# Shaping a minibinder against a PLAT domain-containing protein

An isoleucine on a strand of the target, a PLAT domain-containing protein, offers both a side chain to pack against and a backbone to hydrogen bond with. Our 86-residue starting minibinder uses both.

Target sequence: MKKDLPENIVQNITIAVILESESPESKIWNVYLINEKNQEIQNVLVTSKGYGEKDGVQVQTSTLRHFIGNVGAHSFDKIEAIDEEVFGLTNEYWLSFYIDNIIYDKKYIFLPESIIEGNLILVPVVNKLGVIIGGMN

Starting binder: MLSAAEMFEYILRRVLEESGNPEADRVVKGKAQEVLEAVKQGLDEKGEEEAFKIAIDQALSELAELAITDKKLHRLVIEFRREYYQ

Structure prediction before any mutation:
């Protein structure tokens, strides 16, 4: 029975889309994993894919796998660059990591229209403007 | 600024009143029950704040997945995330 083991709740791990840089002609966006825990997380793996509708046609991006490794306490790492062309899609990030021998995972869903200027905030730890998809203080 | 308890109650009320989605209703009612049971175990103010923050994050994650195919819930989740993370 699955209830013989406690649920492994992901806490204090944020995924955010960050405005890395901006010029009058272009913007550079990156997706970041932010570890706000007081301890390292290990064997971090992030899988990303986008899907939805563009111009009346169903589309799906490639599935990308990012083997990040270890991320220290109060640290961050770049998962991938993200193109504005996919902001109209659902973008799904599936995180897994270990602490000791216990695996944790969580799905973060980046809904269409989430990246607009009205939603940009100063993202903690990274100290750049962005949109937080999920995480806890 | 809303406390975590106030933010959770706001999400619960908006989903039940506006979503018209039985699965979304089940999500928020389930999280409400889980928080209520955690609080009954005698949490202090800090523990209660943490319990509500966990419930919000889990609810928003599950609601976001449902929102993939539900435009009204989609609008609500974007609003909730904007309210909560600002």
């Amino acid at each position: 029975m699955k209830k013989d083991l406690p649920e492994n709740i992901v806490q204090n791990i944020t995924i955010a889309v960050i405005l890395e840089s901006e010029s009058p002609e272009s913007k550079i966006w990156n997706v970041y994993l932010i570890n706000e825990k007081n301890q390292e997380i290990q064997n971090v793996l992030v899988t990303s894919k986008g899907y939805g509708e563009k111009d009346g046609v169903q589309v799906q991006t490639s599935t990308l796998r990012h083997f990040i490794g270890n991320v220290g306490a109060h640290s961050f790492d770049k998962i991938e660059a993200i193109d504005e062309e996919v902001f109209g899609l659902t973008n799904e990030y599936w995180l897994s990591f270990y602490i000791d021998n216990i695996i944790y995972d969580k799905k973060y869903i980046f809904l269409p229209e989430s990246i607009i200027e009205g939603n940009l905030i100063l993202v903690p730890v990274v100290n750049k403007l962005g949109v937080i998809i999920g995480g806890m203080n | 600024m809303l406390s975590a308890a106030e933010m959770f109650e706001y999400i619960l009320r908006r989903v039940l009143e506006e979503s018209g989605n039985p699965e979304a209703d089940r999500v928020v009612k389930g999280k409400a029950q889980e928080v209520l049971e955690a609080v009954k175990q005698g949490l202090d103010e800090k523990g209660e704040e943490e319990a509500f923050k966990i419930a919000i994050d889990q609810a928003l994650s599950e609601l976001a997945e449902l929102a993939i195919t539900d435009k009204k819930l989609h609008r609500l989740v974007i609003e909730f995330r904007r309210e909560y993370y600002q």

That residue is target I109, met by binder I68 from helix 3 and R81 from helix 4. Target L111 and I133 extend the nonpolar surface, while target K106 and K107 pair with binder D57 and E65. All structures here are models, and every outcome is computed from them rather than measured. Each step alters the incumbent, the best design so far.

## Step 1: L43A

L43A is computed to be favorable and is carried forward. Neither side chain at this binder loop position keeps contact with the target. Elsewhere, binder E50 and Y85 pick up target Q11 and I133, while binder D57 and I68 let go of target G135 and I109. This exchange offers no clear explanation.

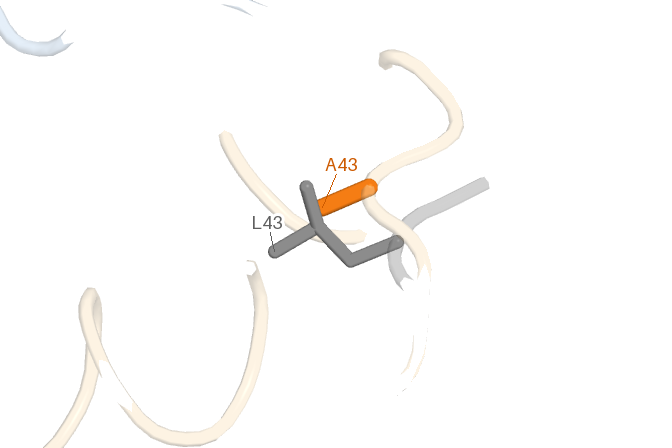
L43A, with no target residue near enough to draw; close-ups show old side chains in gray, new ones in orange and target residues in blue. Only one of the repeated predictions is pictured each time, with dashes for its possible hydrogen bonds; a bond that most other predictions lack is treated as absent in the text.

## Step 2: R81W and Q86A

Together, R81W and Q86A are computed to be strongly unfavorable, so the incumbent stands. On helix 4, tryptophan lies against target L111, S114 and I133 but lacks arginine's hydrogen bond to the I109 backbone. The binder's terminal residue only grazes the target either way. The lost bond is the likelier cause, though the changes are not separated.

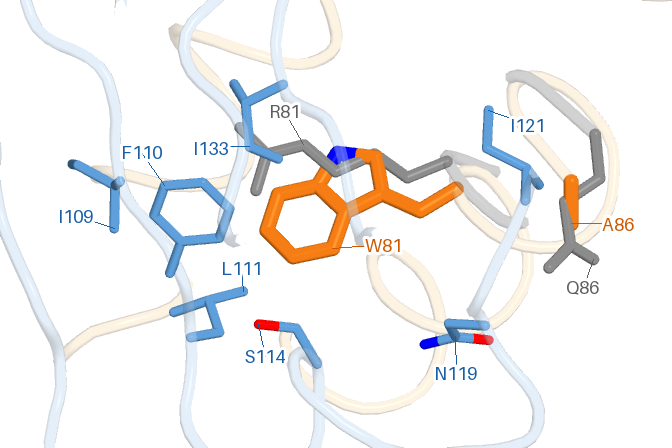
R81W and Q86A, with target I109, L111, S114, N119, I121 and I133.

## Step 3: H74R

H74R, computed to be favorable, joins the incumbent. This helix 4 position still rests on target L111 and P112, although its hydrogen bond to the P112 backbone goes. Binder I68 regains target I109 and binder I78 reaches target L111, so the benefit may come from better nonpolar packing nearby.

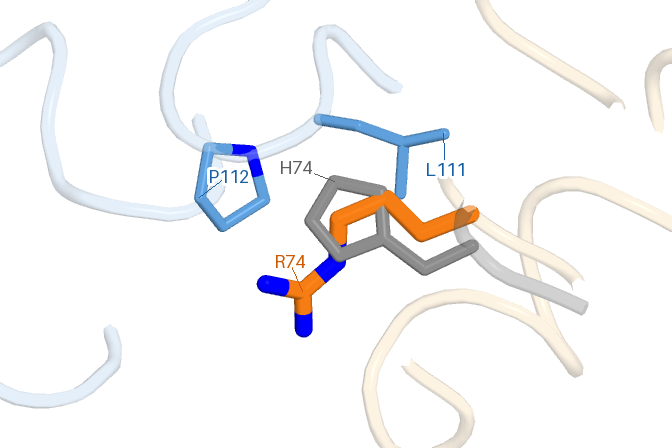
H74R beside target L111 and P112.

## Step 4: I68N

I68N is computed to be highly unfavorable and is dropped. On helix 3, isoleucine nestles against target Y51, T90 and I109. Asparagine hydrogen bonds to Y51 and T90 but gives up the packing. Those bonds probably cannot repay the cost of stripping water from an amide and losing hydrophobic burial.

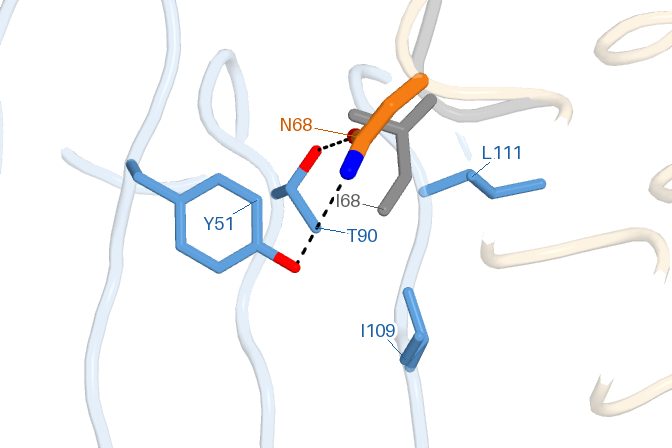
I68N among target Y51, T90, I109 and L111.

## Step 5: K53Q

The computed effect of K53Q is neutral, and lysine stays. From helix 3, it leans on target N137 and hydrogen bonds to its backbone, whereas glutamine only brushes it. Either this contact with the target's terminus matters little, or a new bond from binder R82 to target N119 compensates.

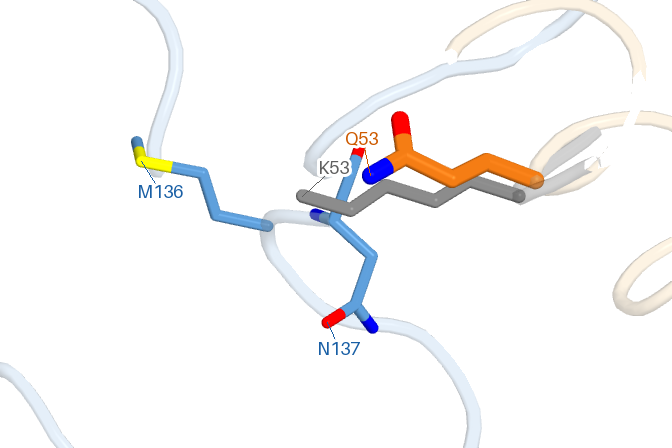
K53Q near target M136 and N137.

## Step 6: M7F

M7F is also computed to be neutral and is not kept. Neither residue at this helix 1 position steadily engages the target, and binder K53 loses its packing against target N137 at no evident cost.

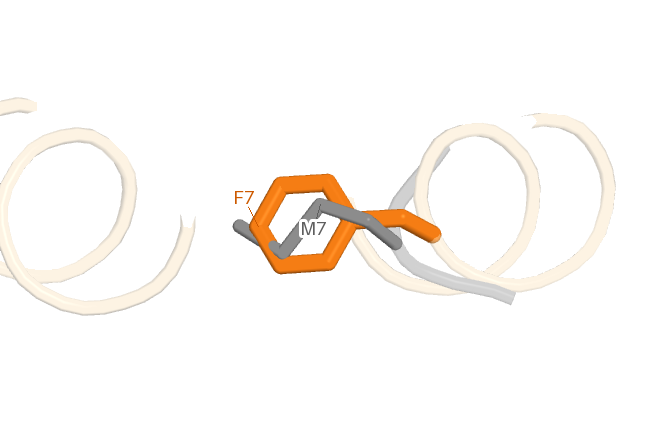
M7F, with no target residue close enough to show.

## Step 7: A64E

A64E is computed to be unfavorable by a wide margin, so alanine remains. Its methyl group on helix 3 just reaches target I109 and L111. Glutamate presses against L111, while binder R81 loses its bond to target I109 and binder I54 leaves target I9. A larger, charged group plausibly crowds this nonpolar spot.

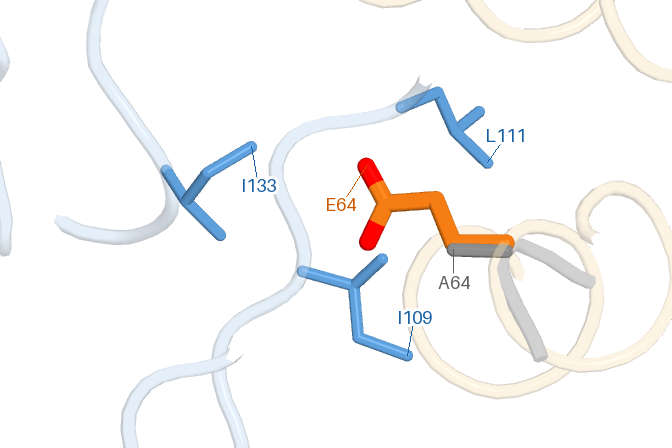
A64E facing target I109, L111 and I133.

## Step 8: Q41S

With Q41S the computed result is essentially unchanged, and the incumbent holds. That fits a helix 2 position where neither glutamine nor serine makes lasting contact with the target.

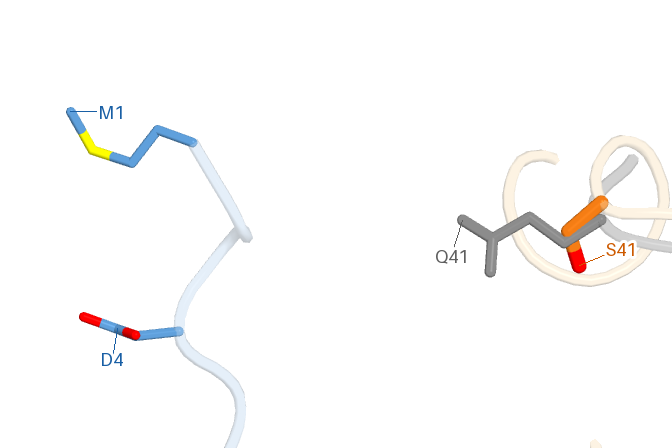
Q41S, with target M1 and D4.

## Step 9: Y85L

Y85L is computed to be unfavorable and is set aside. The helix 4 tyrosine covers target I132, I133 and G134 and hydrogen bonds to the G134 backbone. Leucine touches target I121 and I132 instead, and binder Q86 loses I121. Tyrosine's broad ring and hydrogen bond seem to suit this stretch better than a shorter aliphatic group.

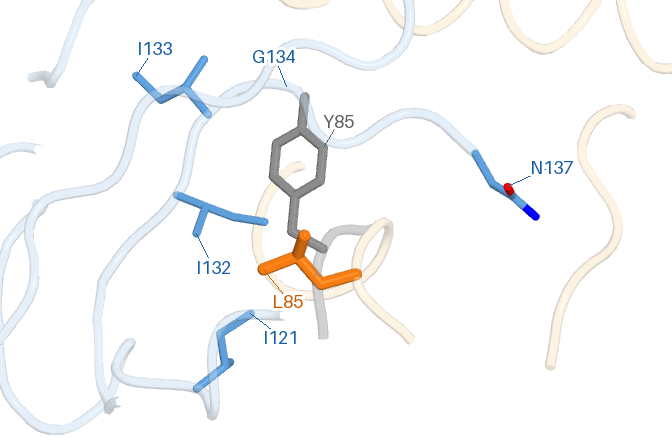
Y85L against target I121, I132, I133, G134 and N137.

## Step 10: E50S

E50S is computed to make no real difference, so glutamate stays. Serine on helix 3 gives up the hydrogen bond to target Q11, while binder R82 gains one to target N119. The Q11 bond appears dispensable, or at least replaceable.

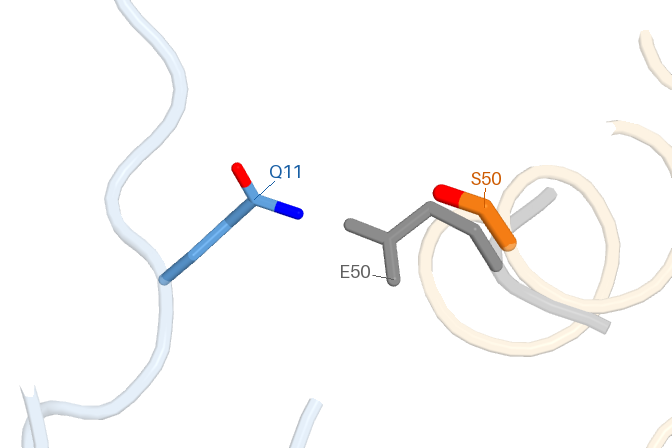
E50S beside target Q11.

## Step 11: K29S and D57W

The pair K29S and D57W is computed to be favorable, and both enter the incumbent. Position 29, on helix 2, has no stable target contact before or after. On helix 3, aspartate's salt bridge to target K106 gives way to an indole that spreads over target K106, Y108, I133, G134 and N137 and hydrogen bonds to the V10 backbone.

Binder S61 and R82 gain bonds to target K106 and N119, while binder K53, I54 and Q86 shed some packing. The broad tryptophan contact is the likely source of the gain, but this step does not isolate it.

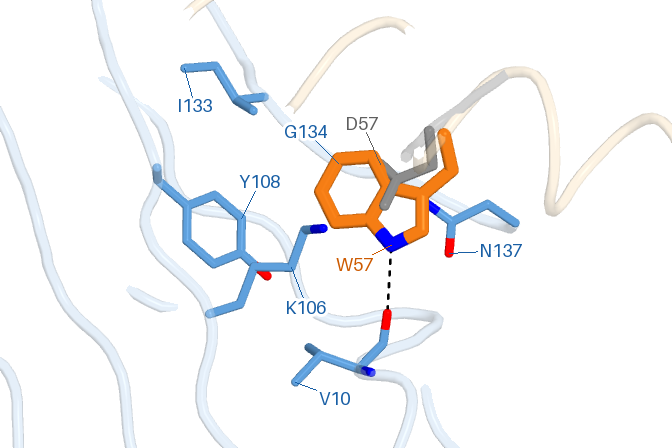
D57W among target V10, K106, Y108, I133, G134 and N137.

## Step 12: I68K

I68K is computed to be strongly unfavorable and is discarded. Lysine keeps contact with target Y51 and I109, adding a hydrogen bond to Y51 and a salt bridge to target E92. However, it loses target T90 and brings positive charge near target K107, and binder W57 slips off target N137. Poorer fit and repulsion may outweigh the new bonds.

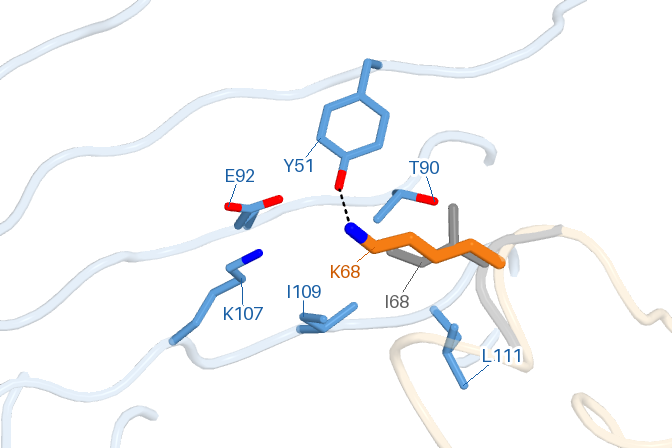
I68K with target Y51, T90, E92, K107 and I109.

## Step 13: A64M and R81M

Combining A64M with R81M is computed to be very unfavorable, and neither is kept. M64 adds packing against target I109 and I133, while M81 retains I133 but cannot donate a hydrogen bond to the I109 backbone. Binder Y85 loses target I133, and binder W57 gains target M136. The missing bond, crowding at position 64, or both could be responsible.

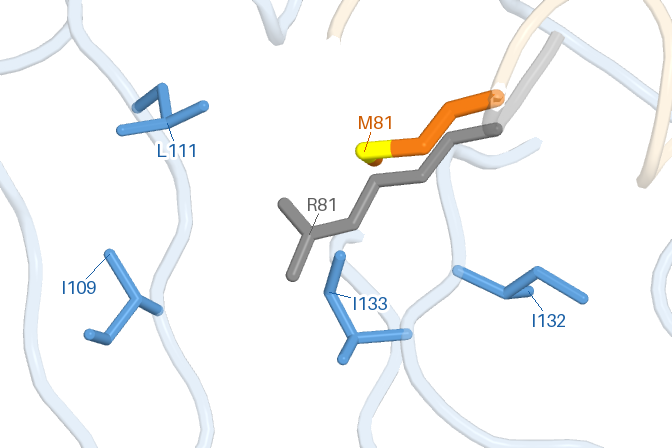
R81M near target I109, L111, I132 and I133.

## Step 14: A32Y and W57D

A32Y with W57D is computed to be unfavorable, leaving the incumbent in place. Position 32, on helix 2, makes no persistent target contact with either residue. Aspartate restores the salt bridge to target K106 but surrenders tryptophan's packing and backbone bond, and binder S61 loses its bond to K106. The reversion is the probable cause, though A32Y could contribute.

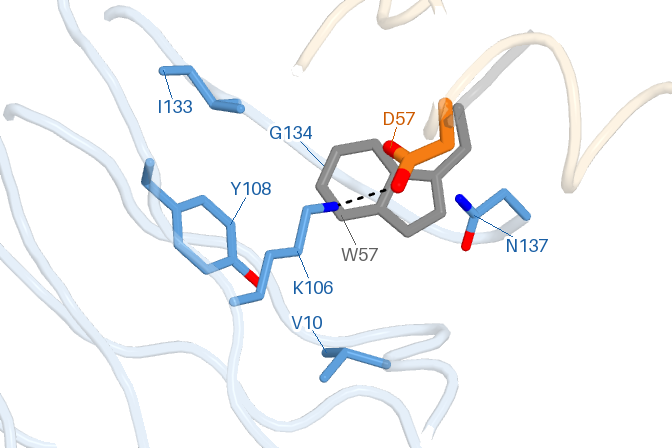
W57D with target V10, K106, Y108, I133, G134 and N137.

## Step 15: W57E

On its own, W57E is computed to be unfavorable, so tryptophan stays. Glutamate also pairs with target K106, and again the indole's contacts and the binder S61 bond disappear. With position 57 now isolated, broad aromatic contact looks more valuable here than a charge pair.

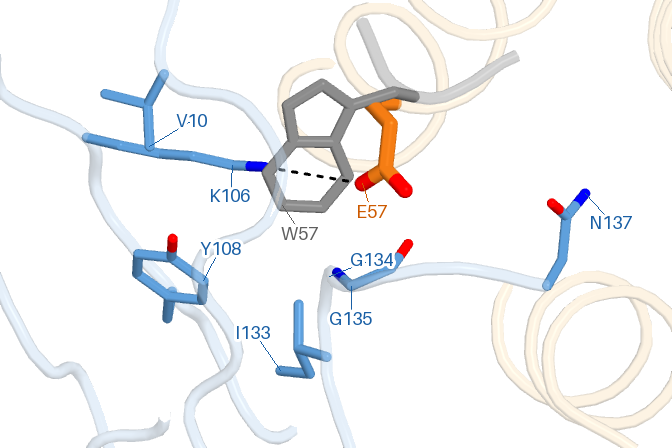
W57E with target V10, K106, Y108, I133, G134 and N137.

## Step 16: A64Y and Y85N

A64Y and Y85N together are computed to be strongly unfavorable and are rejected. The variant cannot be placed reliably on the target, so there are no new contacts to interpret. Bulk at binder position 64, or loss of the Y85 ring from target I132 through G134, could each do harm.

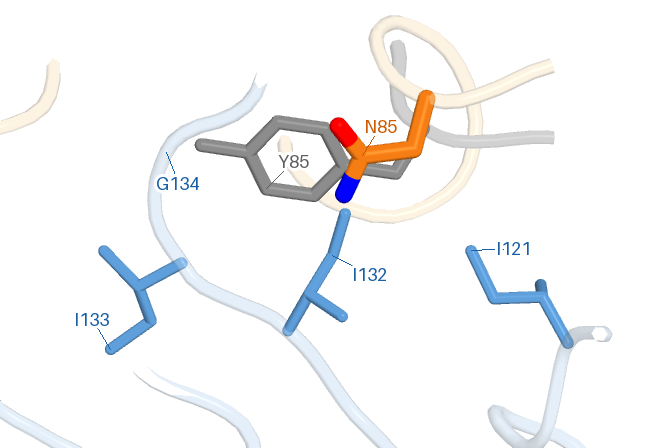
Y85N, with the variant overlaid on the earlier design's pose, near target I121, I132, I133 and G134.

## Step 17: I68L

I68L is computed to be highly unfavorable, and isoleucine is retained. Leucine still meets target T90 and I109 but no longer Y51. Since these side chains are isomers, the result suggests that the site selects for shape as well as hydrophobicity.

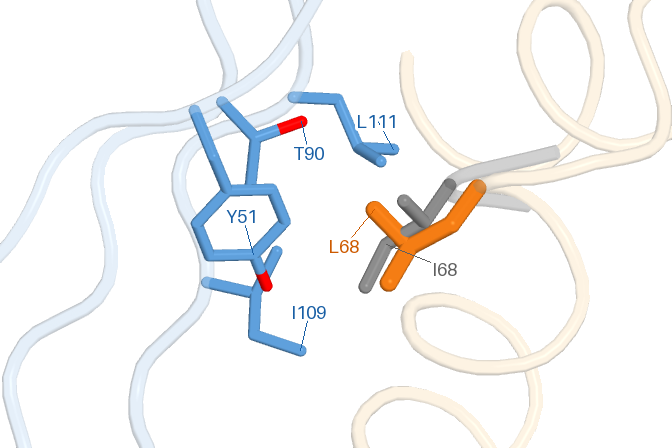
I68L among target Y51, T90, I109 and L111.

## What the target wants

The best design carries K29S, L43A, D57W and H74R, and is computed to be far more favorable than the start, with a confidently predicted interface.

Final binder: MLSAAEMFEYILRRVLEESGNPEADRVVSGKAQEVLEAVKQGADEKGEEEAFKIAIWQALSELAELAITDKKLRRLVIEFRREYYQ

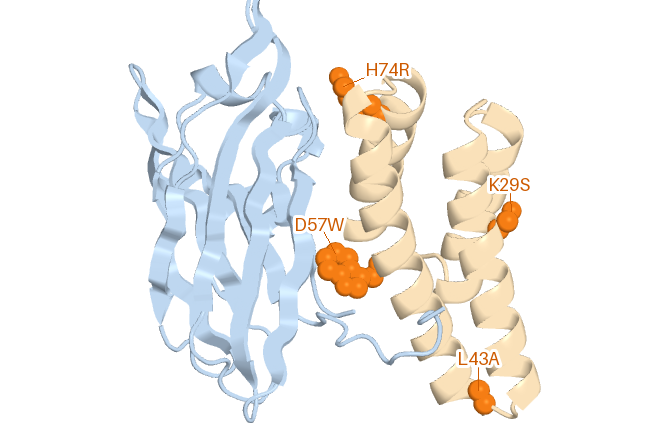
The final complex, with the target in pale blue, the binder in pale orange and side chains that differ from the start as orange spheres.

The predictions favor close nonpolar packing from binder helices 3 and 4, supported by hydrogen bonds to the target's backbone. On helix 3, they prefer tryptophan at 57, spanning target K106, Y108 and I133, a small alanine at 64, and isoleucine at 68 against target Y51, T90 and I109. On helix 4, they prefer arginine at 74 over target L111 and P112, and tyrosine at 85 along target I132 through G134. Arginine at 81, bonded to the target I109 backbone, also looks worth keeping, although it is only replaced alongside other changes.

They argue against acids at 57, leucine at 85, and asparagine, lysine or even leucine at 68. Every variant with a larger residue at 64 fares much worse, though only glutamate is tried alone. The polar contacts at binder positions 50 and 53 appear negotiable. Above all, avoid trading a well-fitted hydrophobic side chain for a new hydrogen bond or salt bridge.